# Designing a minibinder against a DUF2513 domain-containing protein

How can a small protein match a surface where charged, polar and greasy side chains lie close together? This site on a DUF2513 domain-containing protein from Bacillota mixes glutamates and lysines with hydroxyls, amides, leucines and isoleucines. Covering nonpolar groups is generally favorable, but taking water away from their polar neighbors has a price.

Target sequence: MRLNPDCVRDTLLYLEEQLAINCKDNTFEFITLSQVTECMLIKYKNKYTEEDIWYTIYNLRQVHFIEGKFNDTGNHKMILCNIENITWNGHQFLETIRPNTIWEAVKNKAKQIGGISISGLSIISSSVIQGLASNPDFIQSIVDKMK

Starting minibinder, 94 residues: SPEIKARIAFLESRITSFENSLKDSLEFLDESDDDDKAYIIKSIRKDGYFQARFYTQFIEDLKNDDDTDDDDVEKLEALQARVDRSLAKLAKIQ

A model of the two together, with the target as the first chain:
């Protein structure tokens, strides 16, 4: 199963939106895997498969970008998987890939390397940001695109 | 309309996935330690009630679409009956 990097970014954006809503009025509720799956399938008009979404959640858990209770042992199925929050590292990664121009650059570099993992995307995104932050022309281009 | 029929087919596939996932979750519950059962029941119900509400709303939206014909309505009502059977299973969990 190959990781879909756009599914990774879109899943984190969805979780960020929904987890913030669930924290209102001092209530903390988990988001079920079914909620993520069904809402993502509809929102993105079947751009992603169920397997893309499940594999994304599995990998985000493995690198500790999300936290929750995951009952995926015993029979190799992701059942009763409940997402409780995005971790500090997950938020840092999302912030680096949120701008579309940076995200396109990250994906292009990942293709050149010939493999995609969340750890690889995170390393690449940090490198892209660090190189761009050292370039004054990048700052000006950000200001210009806001017009 | 071909668009409505495609949406119904998609919805049917999601309801089938829900039925299968619920079956697997109930087996997991039966095999679980008694100390874990309360949490597992809560999780199954939260997940299942979300899906039942989601699919019921999806069915109602399609039934109210101007492009939905009588054959489509009949199929949607059959899909609702399947959702209702899953709801009945959720209500019986011990």

All structures and binding effects described here are computed, not measured. Each variant is made from, and compared with, the best design so far, called the template.

## S25A

Binder S25, on helix 1, only grazes target I79 and L80. Does S25A raise, lower or preserve predicted binding?

Prediction: It roughly preserves it, and the template is unchanged.

Alanine brushes target I79, and elsewhere binder F54 loses contact with target I42. The serine hydroxyl seems to contribute little.

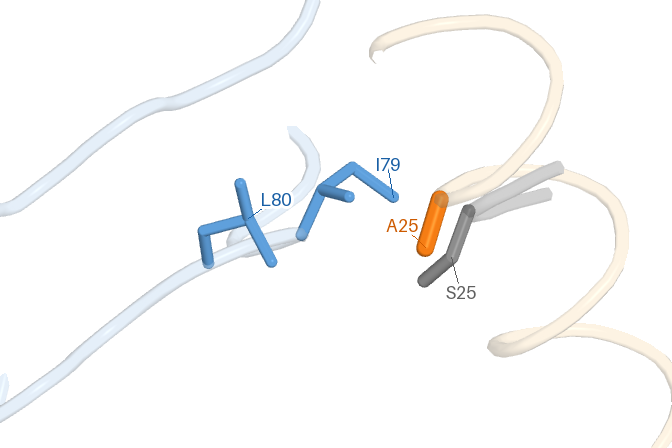
S25A beside target I79 and L80, with the old side chain gray, the new one orange and target residues blue. In every panel, a dashed line is a polar contact in that particular model; a bond that most other predictions lack is treated as absent in the text.

## R14E

Binder R14, on helix 1, forms salt bridges with target E38 and E50 and rests against L41. If we swap in R14E, does the binder hold on any differently?

Prediction: Yes, its modelled hold is far weaker. The template keeps R14.

The variant cannot be placed reliably on the target. Reversing the charge probably turns attraction to the two glutamates into repulsion.

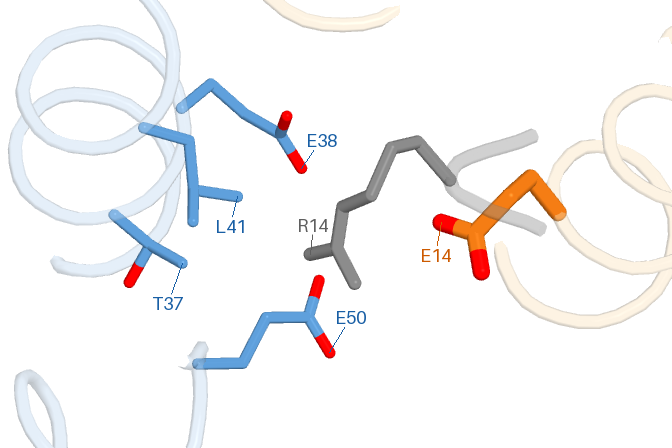
R14E with target T37, E38, L41 and E50.

## F54L

Binder F54, on helix 2, lies against target E38 and I42. How does predicted affinity change with F54L?

Prediction: It rises, and F54L enters the template.

Leucine keeps both partners. Elsewhere, binder Y39 gains packing with target F30 and L80, and binder D47 with target S34. A smaller hydrophobic side chain may let the helix settle more snugly along the target.

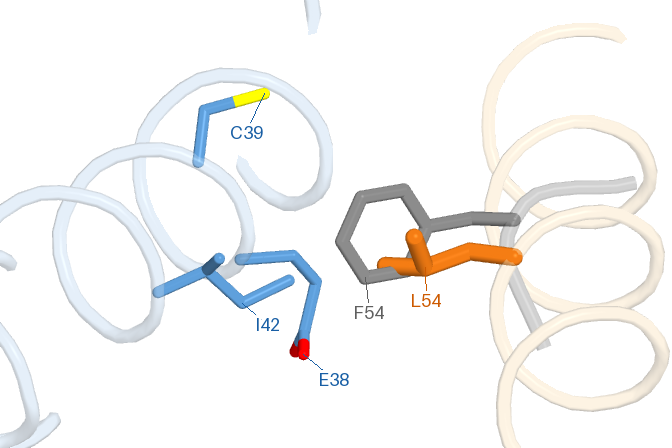
F54L with target E38, C39 and I42.

## S17N

Binder S17, on helix 1, hydrogen bonds to target E50. Does S17N cost us anything in binding?

Prediction: No, computed binding stays about level. The template retains S17.

Asparagine only skims target E38 and E50. Binder D24 gains a salt bridge with target K77, while binder F50 loses contact with target S34 and E38. These shifts may cancel, or the original hydrogen bond may be worth little.

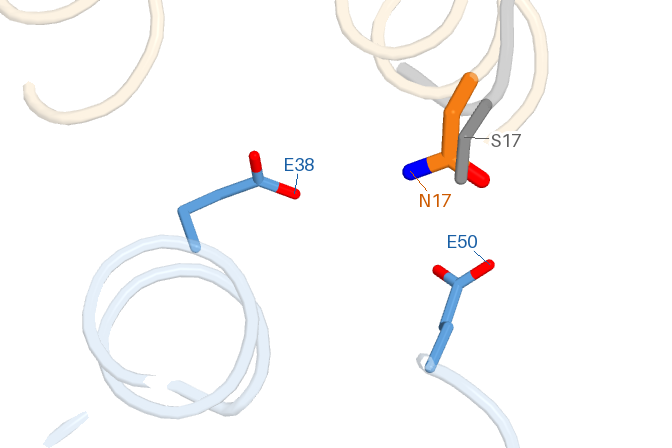
S17N with target E38 and E50.

## R7E

Binder R7, on helix 1, has no lasting contact with the target. Relative to the template, would R7E be expected to raise or lower binding?

Prediction: Raise it, most likely. R7E joins F54L in the template.

The glutamate forms a salt bridge with target K45. Binder S43 also gains contact with target F30, while binder F10 and F50 give up some packing. The likely benefit is that a positive charge near the target lysine becomes a complementary negative one.

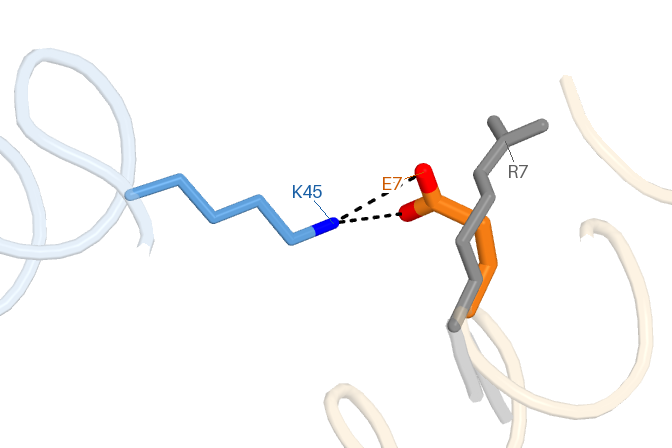
R7E with target K45.

## R14F

Binder R14 pairs with target E38 and E50 and leans on L41. Does R14F raise, lower or preserve predicted binding?

Prediction: It lowers it sharply, so R14 stays.

No dependable bound arrangement emerges. An aromatic ring could in principle suit target L41, but it offers no charge to the two carboxylates, which probably matters more.

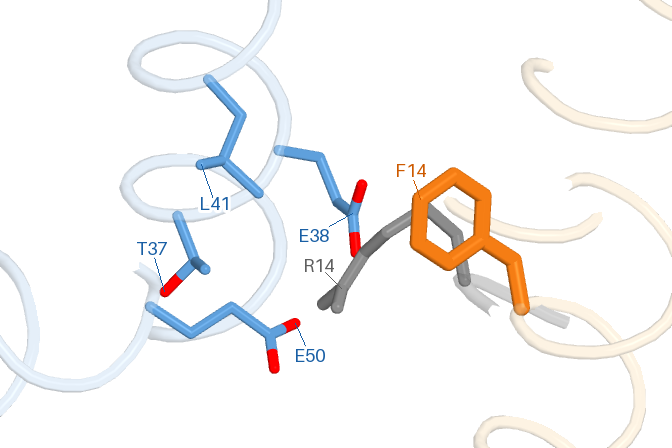
R14F with target T37, E38, L41 and E50.

## Y55F

Binder Y55, on helix 2, both packs against target E38 and hydrogen bonds to it. With Y55F swapped in, does the binder hold on any differently?

Prediction: Yes, it is expected to hold on better. Y55F is carried forward with R7E+F54L.

The ring still rests on target E38, without the hydrogen bond. Binder F10 gains packing with target L41, and binder R14 with target E38, while binder K42 leaves target F30. The ring appears to be the useful part, perhaps because the glutamate already has a polar partner in binder R14.

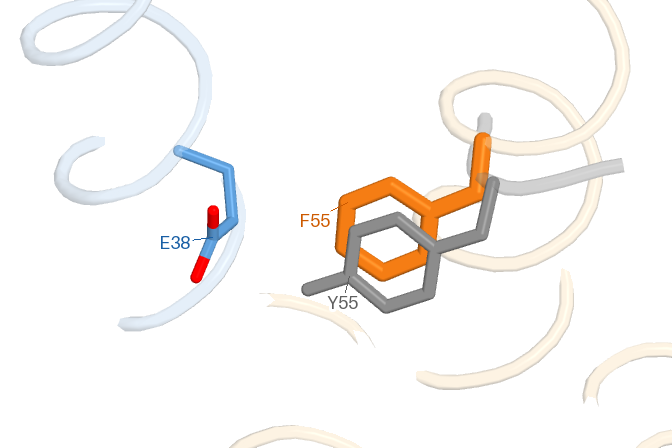
Y55F with target E38.

## L54Y

Binder L54 sits against target E38 and I42. What happens to predicted affinity with L54Y?

Prediction: It falls steeply, and the template keeps L54.

Tyrosine reaches the same two residues, but binder E7 loses its salt bridge with target K45, and binder F10 picks up target N46. Since leucine also outperforms phenylalanine here, a bulky ring may nudge the binder out of its best seating, with the hydroxyl possibly adding a burial penalty.

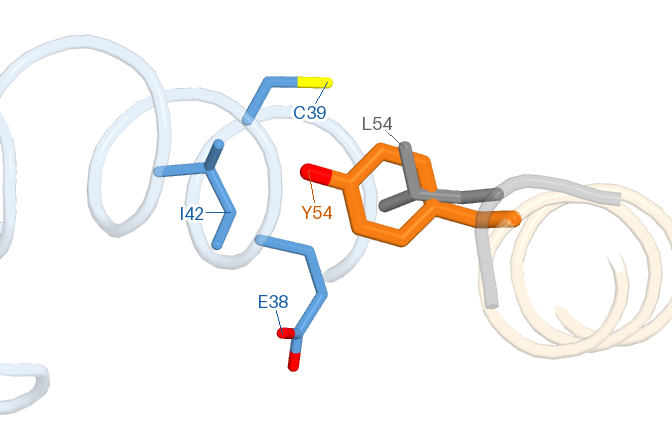
L54Y with target E38, C39 and I42.

## D47L

Binder D47, on helix 2, hydrogen bonds to target T32 and S34 and packs against T32. Does D47L cost us anything in binding?

Prediction: Yes, a great deal of predicted binding is lost. D47 remains.

Leucine still touches target T32 but makes neither hydrogen bond. Binder K46 gains contact with target T32, and binder F10 loses target I42. The two target hydroxyls probably need a polar partner, and a nonpolar group of similar size cannot stand in.

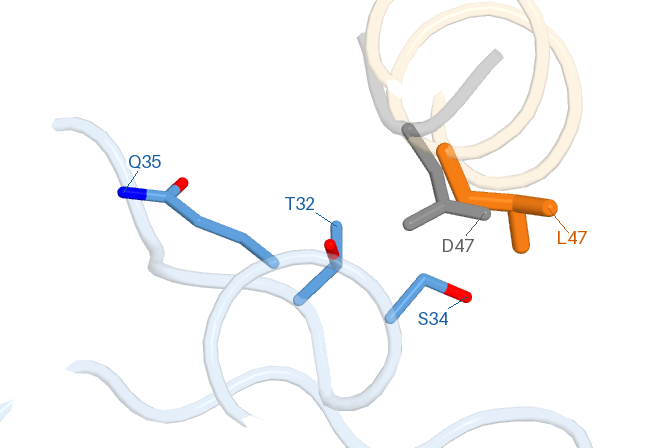
D47L with target T32, S34 and Q35.

## F55S

The ring of binder F55 lies on target E38. Would F55S be expected to raise or lower binding relative to the template?

Prediction: Lower it, most likely by a wide margin. The template retains F55.

Serine makes no persistent target contact. The bridge from binder E7 to target K45 disappears, as does the packing of binder F10 against target L41 and I42. New contacts, including a hydrogen bond from binder Y39 to target E84, do not compensate. This supports the idea that position 55 contributes through its ring.

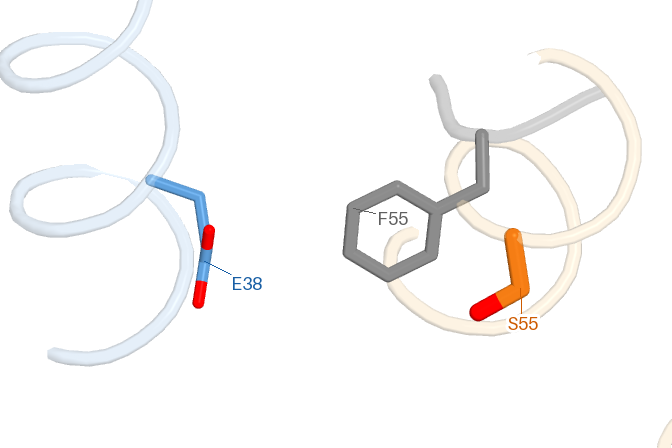
F55S with target E38.

## R14L

In the current template, binder R14 packs against target E38 and L41 while bridging to E38 and E50. Does R14L raise, lower or preserve predicted binding?

Prediction: It lowers it greatly, leaving the template as it is.

The complex has no trustworthy structure. Leucine can imitate the greasy stem of arginine but not its charged tip, so the missing salt bridges are a plausible cause.

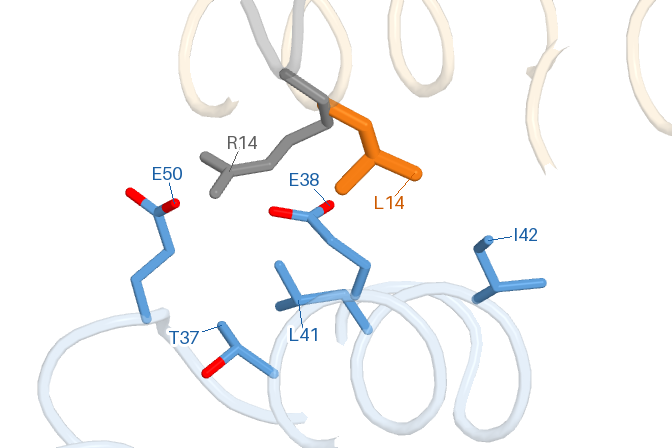
R14L with target T37, E38, L41, I42 and E50.

## Y39F

Binder Y39, on helix 2, nestles against target F30, K69 and L80 and hydrogen bonds to N82. If we swap in Y39F, does the binder's grip change?

Prediction: Yes, its modelled grip weakens. Y39 is kept.

Phenylalanine retains only the contact with target K69. The bond to target N82 may hold the ring where it can reach its other neighbors. Removing a tyrosine hydroxyl thus has opposite predicted effects at binder positions 39 and 55, so each hydrogen bond must be judged in its setting.

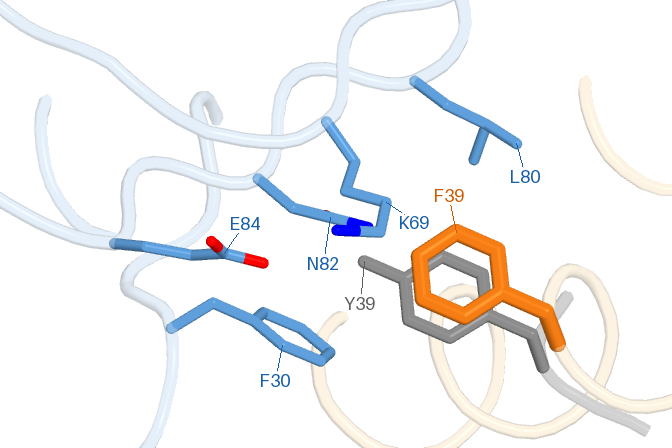
Y39F with target F30, K69, L80, N82 and E84.

## R14Q

Binder R14 offsets the charges of target E38 and E50 and lies along E38 and L41. How does predicted affinity respond to R14Q?

Prediction: It falls a long way, and R14 stays in the template.

The variant finds no convincing position on the target. Glutamine can donate hydrogen bonds, but it is shorter than arginine and neutral, which suggests that polarity alone does not satisfy this acidic pair.

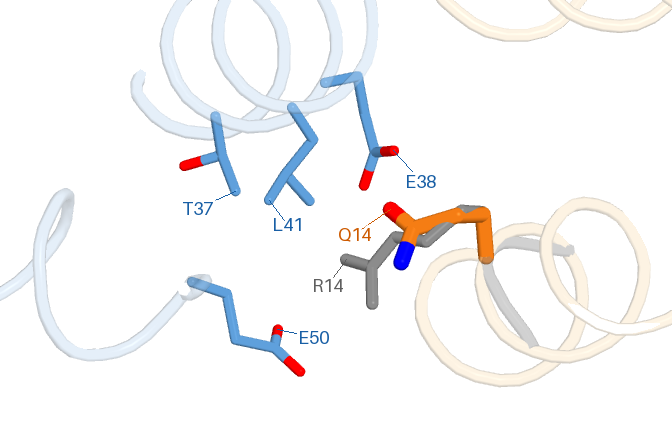
R14Q laid onto the template's pose, with target T37, E38, L41 and E50.

## F10Y

Binder F10, on helix 1, covers target L41 and I42. Does F10Y carry any cost in binding?

Prediction: Yes, the computed cost is large. The template keeps F10.

Tyrosine leaves both residues to pack against target N46 and hydrogen bond to it. Binder E7 loses its bridge to target K45, and binder R14 its packing with target E38. The hydroxyl seems to draw the ring off a hydrophobic patch, a poor exchange for the new bond.

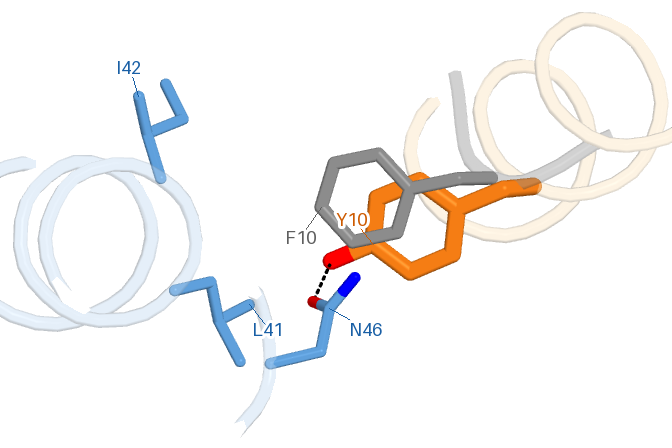
F10Y with target L41, I42 and N46.

## R14K

Binder R14 combines salt bridges to target E38 and E50 with packing against E38 and L41. Compared with the template, would R14K be expected to raise or lower binding?

Prediction: Lower it, most likely by a lot. R14 is retained.

Lysine keeps both salt bridges but loses the packing. Binder E7 also parts from target K45, and binder F10 from target L41 and I42, despite added contacts at binder K42, K46 and D47. Positive charge is apparently not enough: the reach and flat guanidinium group of arginine may help seat helix 1.

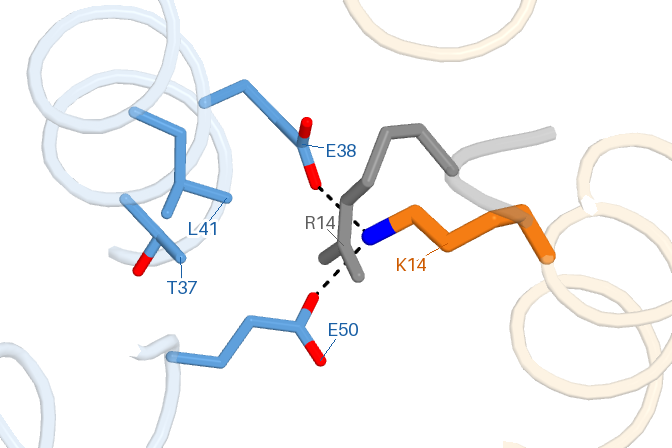
R14K with target T37, E38, L41 and E50.

## R7E+F54L+Y55F

The best design overall carries R7E+F54L+Y55F. It is predicted to bind far better than the starting design, and its interface is modelled with confidence.

Final sequence: SPEIKAEIAFLESRITSFENSLKDSLEFLDESDDDDKAYIIKSIRKDGYFQARLFTQFIEDLKNDDDTDDDDVEKLEALQARVDRSLAKLAKIQ

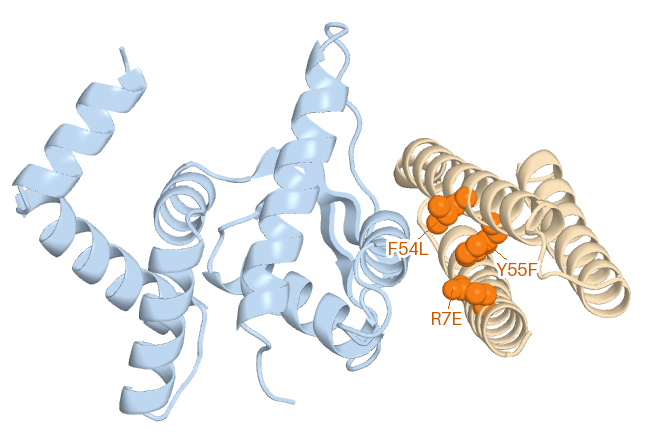
The whole final complex, with the target pale blue, the binder pale orange and the R7E+F54L+Y55F side chains as orange spheres.

## What this target wants from a binder

On binder helix 1, the predictions favor arginine at 14, pairing with target E38 and E50 while packing against E38 and L41. They also favor phenylalanine at 10 over target L41 and I42, and glutamate at 7 opposite target K45. Binder positions 17 and 25 appear more forgiving, judging from one mutation each.

On helix 2, they favor tyrosine at 39 to reach target N82, aspartate at 47 for target T32 and S34, leucine at 54 against target E38 and I42, and phenylalanine at 55 on target E38. Binder D24, F28, S43, K46, F50, Q51 and F58 also line the final interface, but their preferences are untested.

The predictions argue against replacing binder R14, even with lysine, and against an aromatic ring at 54, a greasy side chain at 47 or a small polar one at 55. They favor a ring hydroxyl at binder position 39, where it accompanies good packing, and plain phenyl rings at 10 and 55.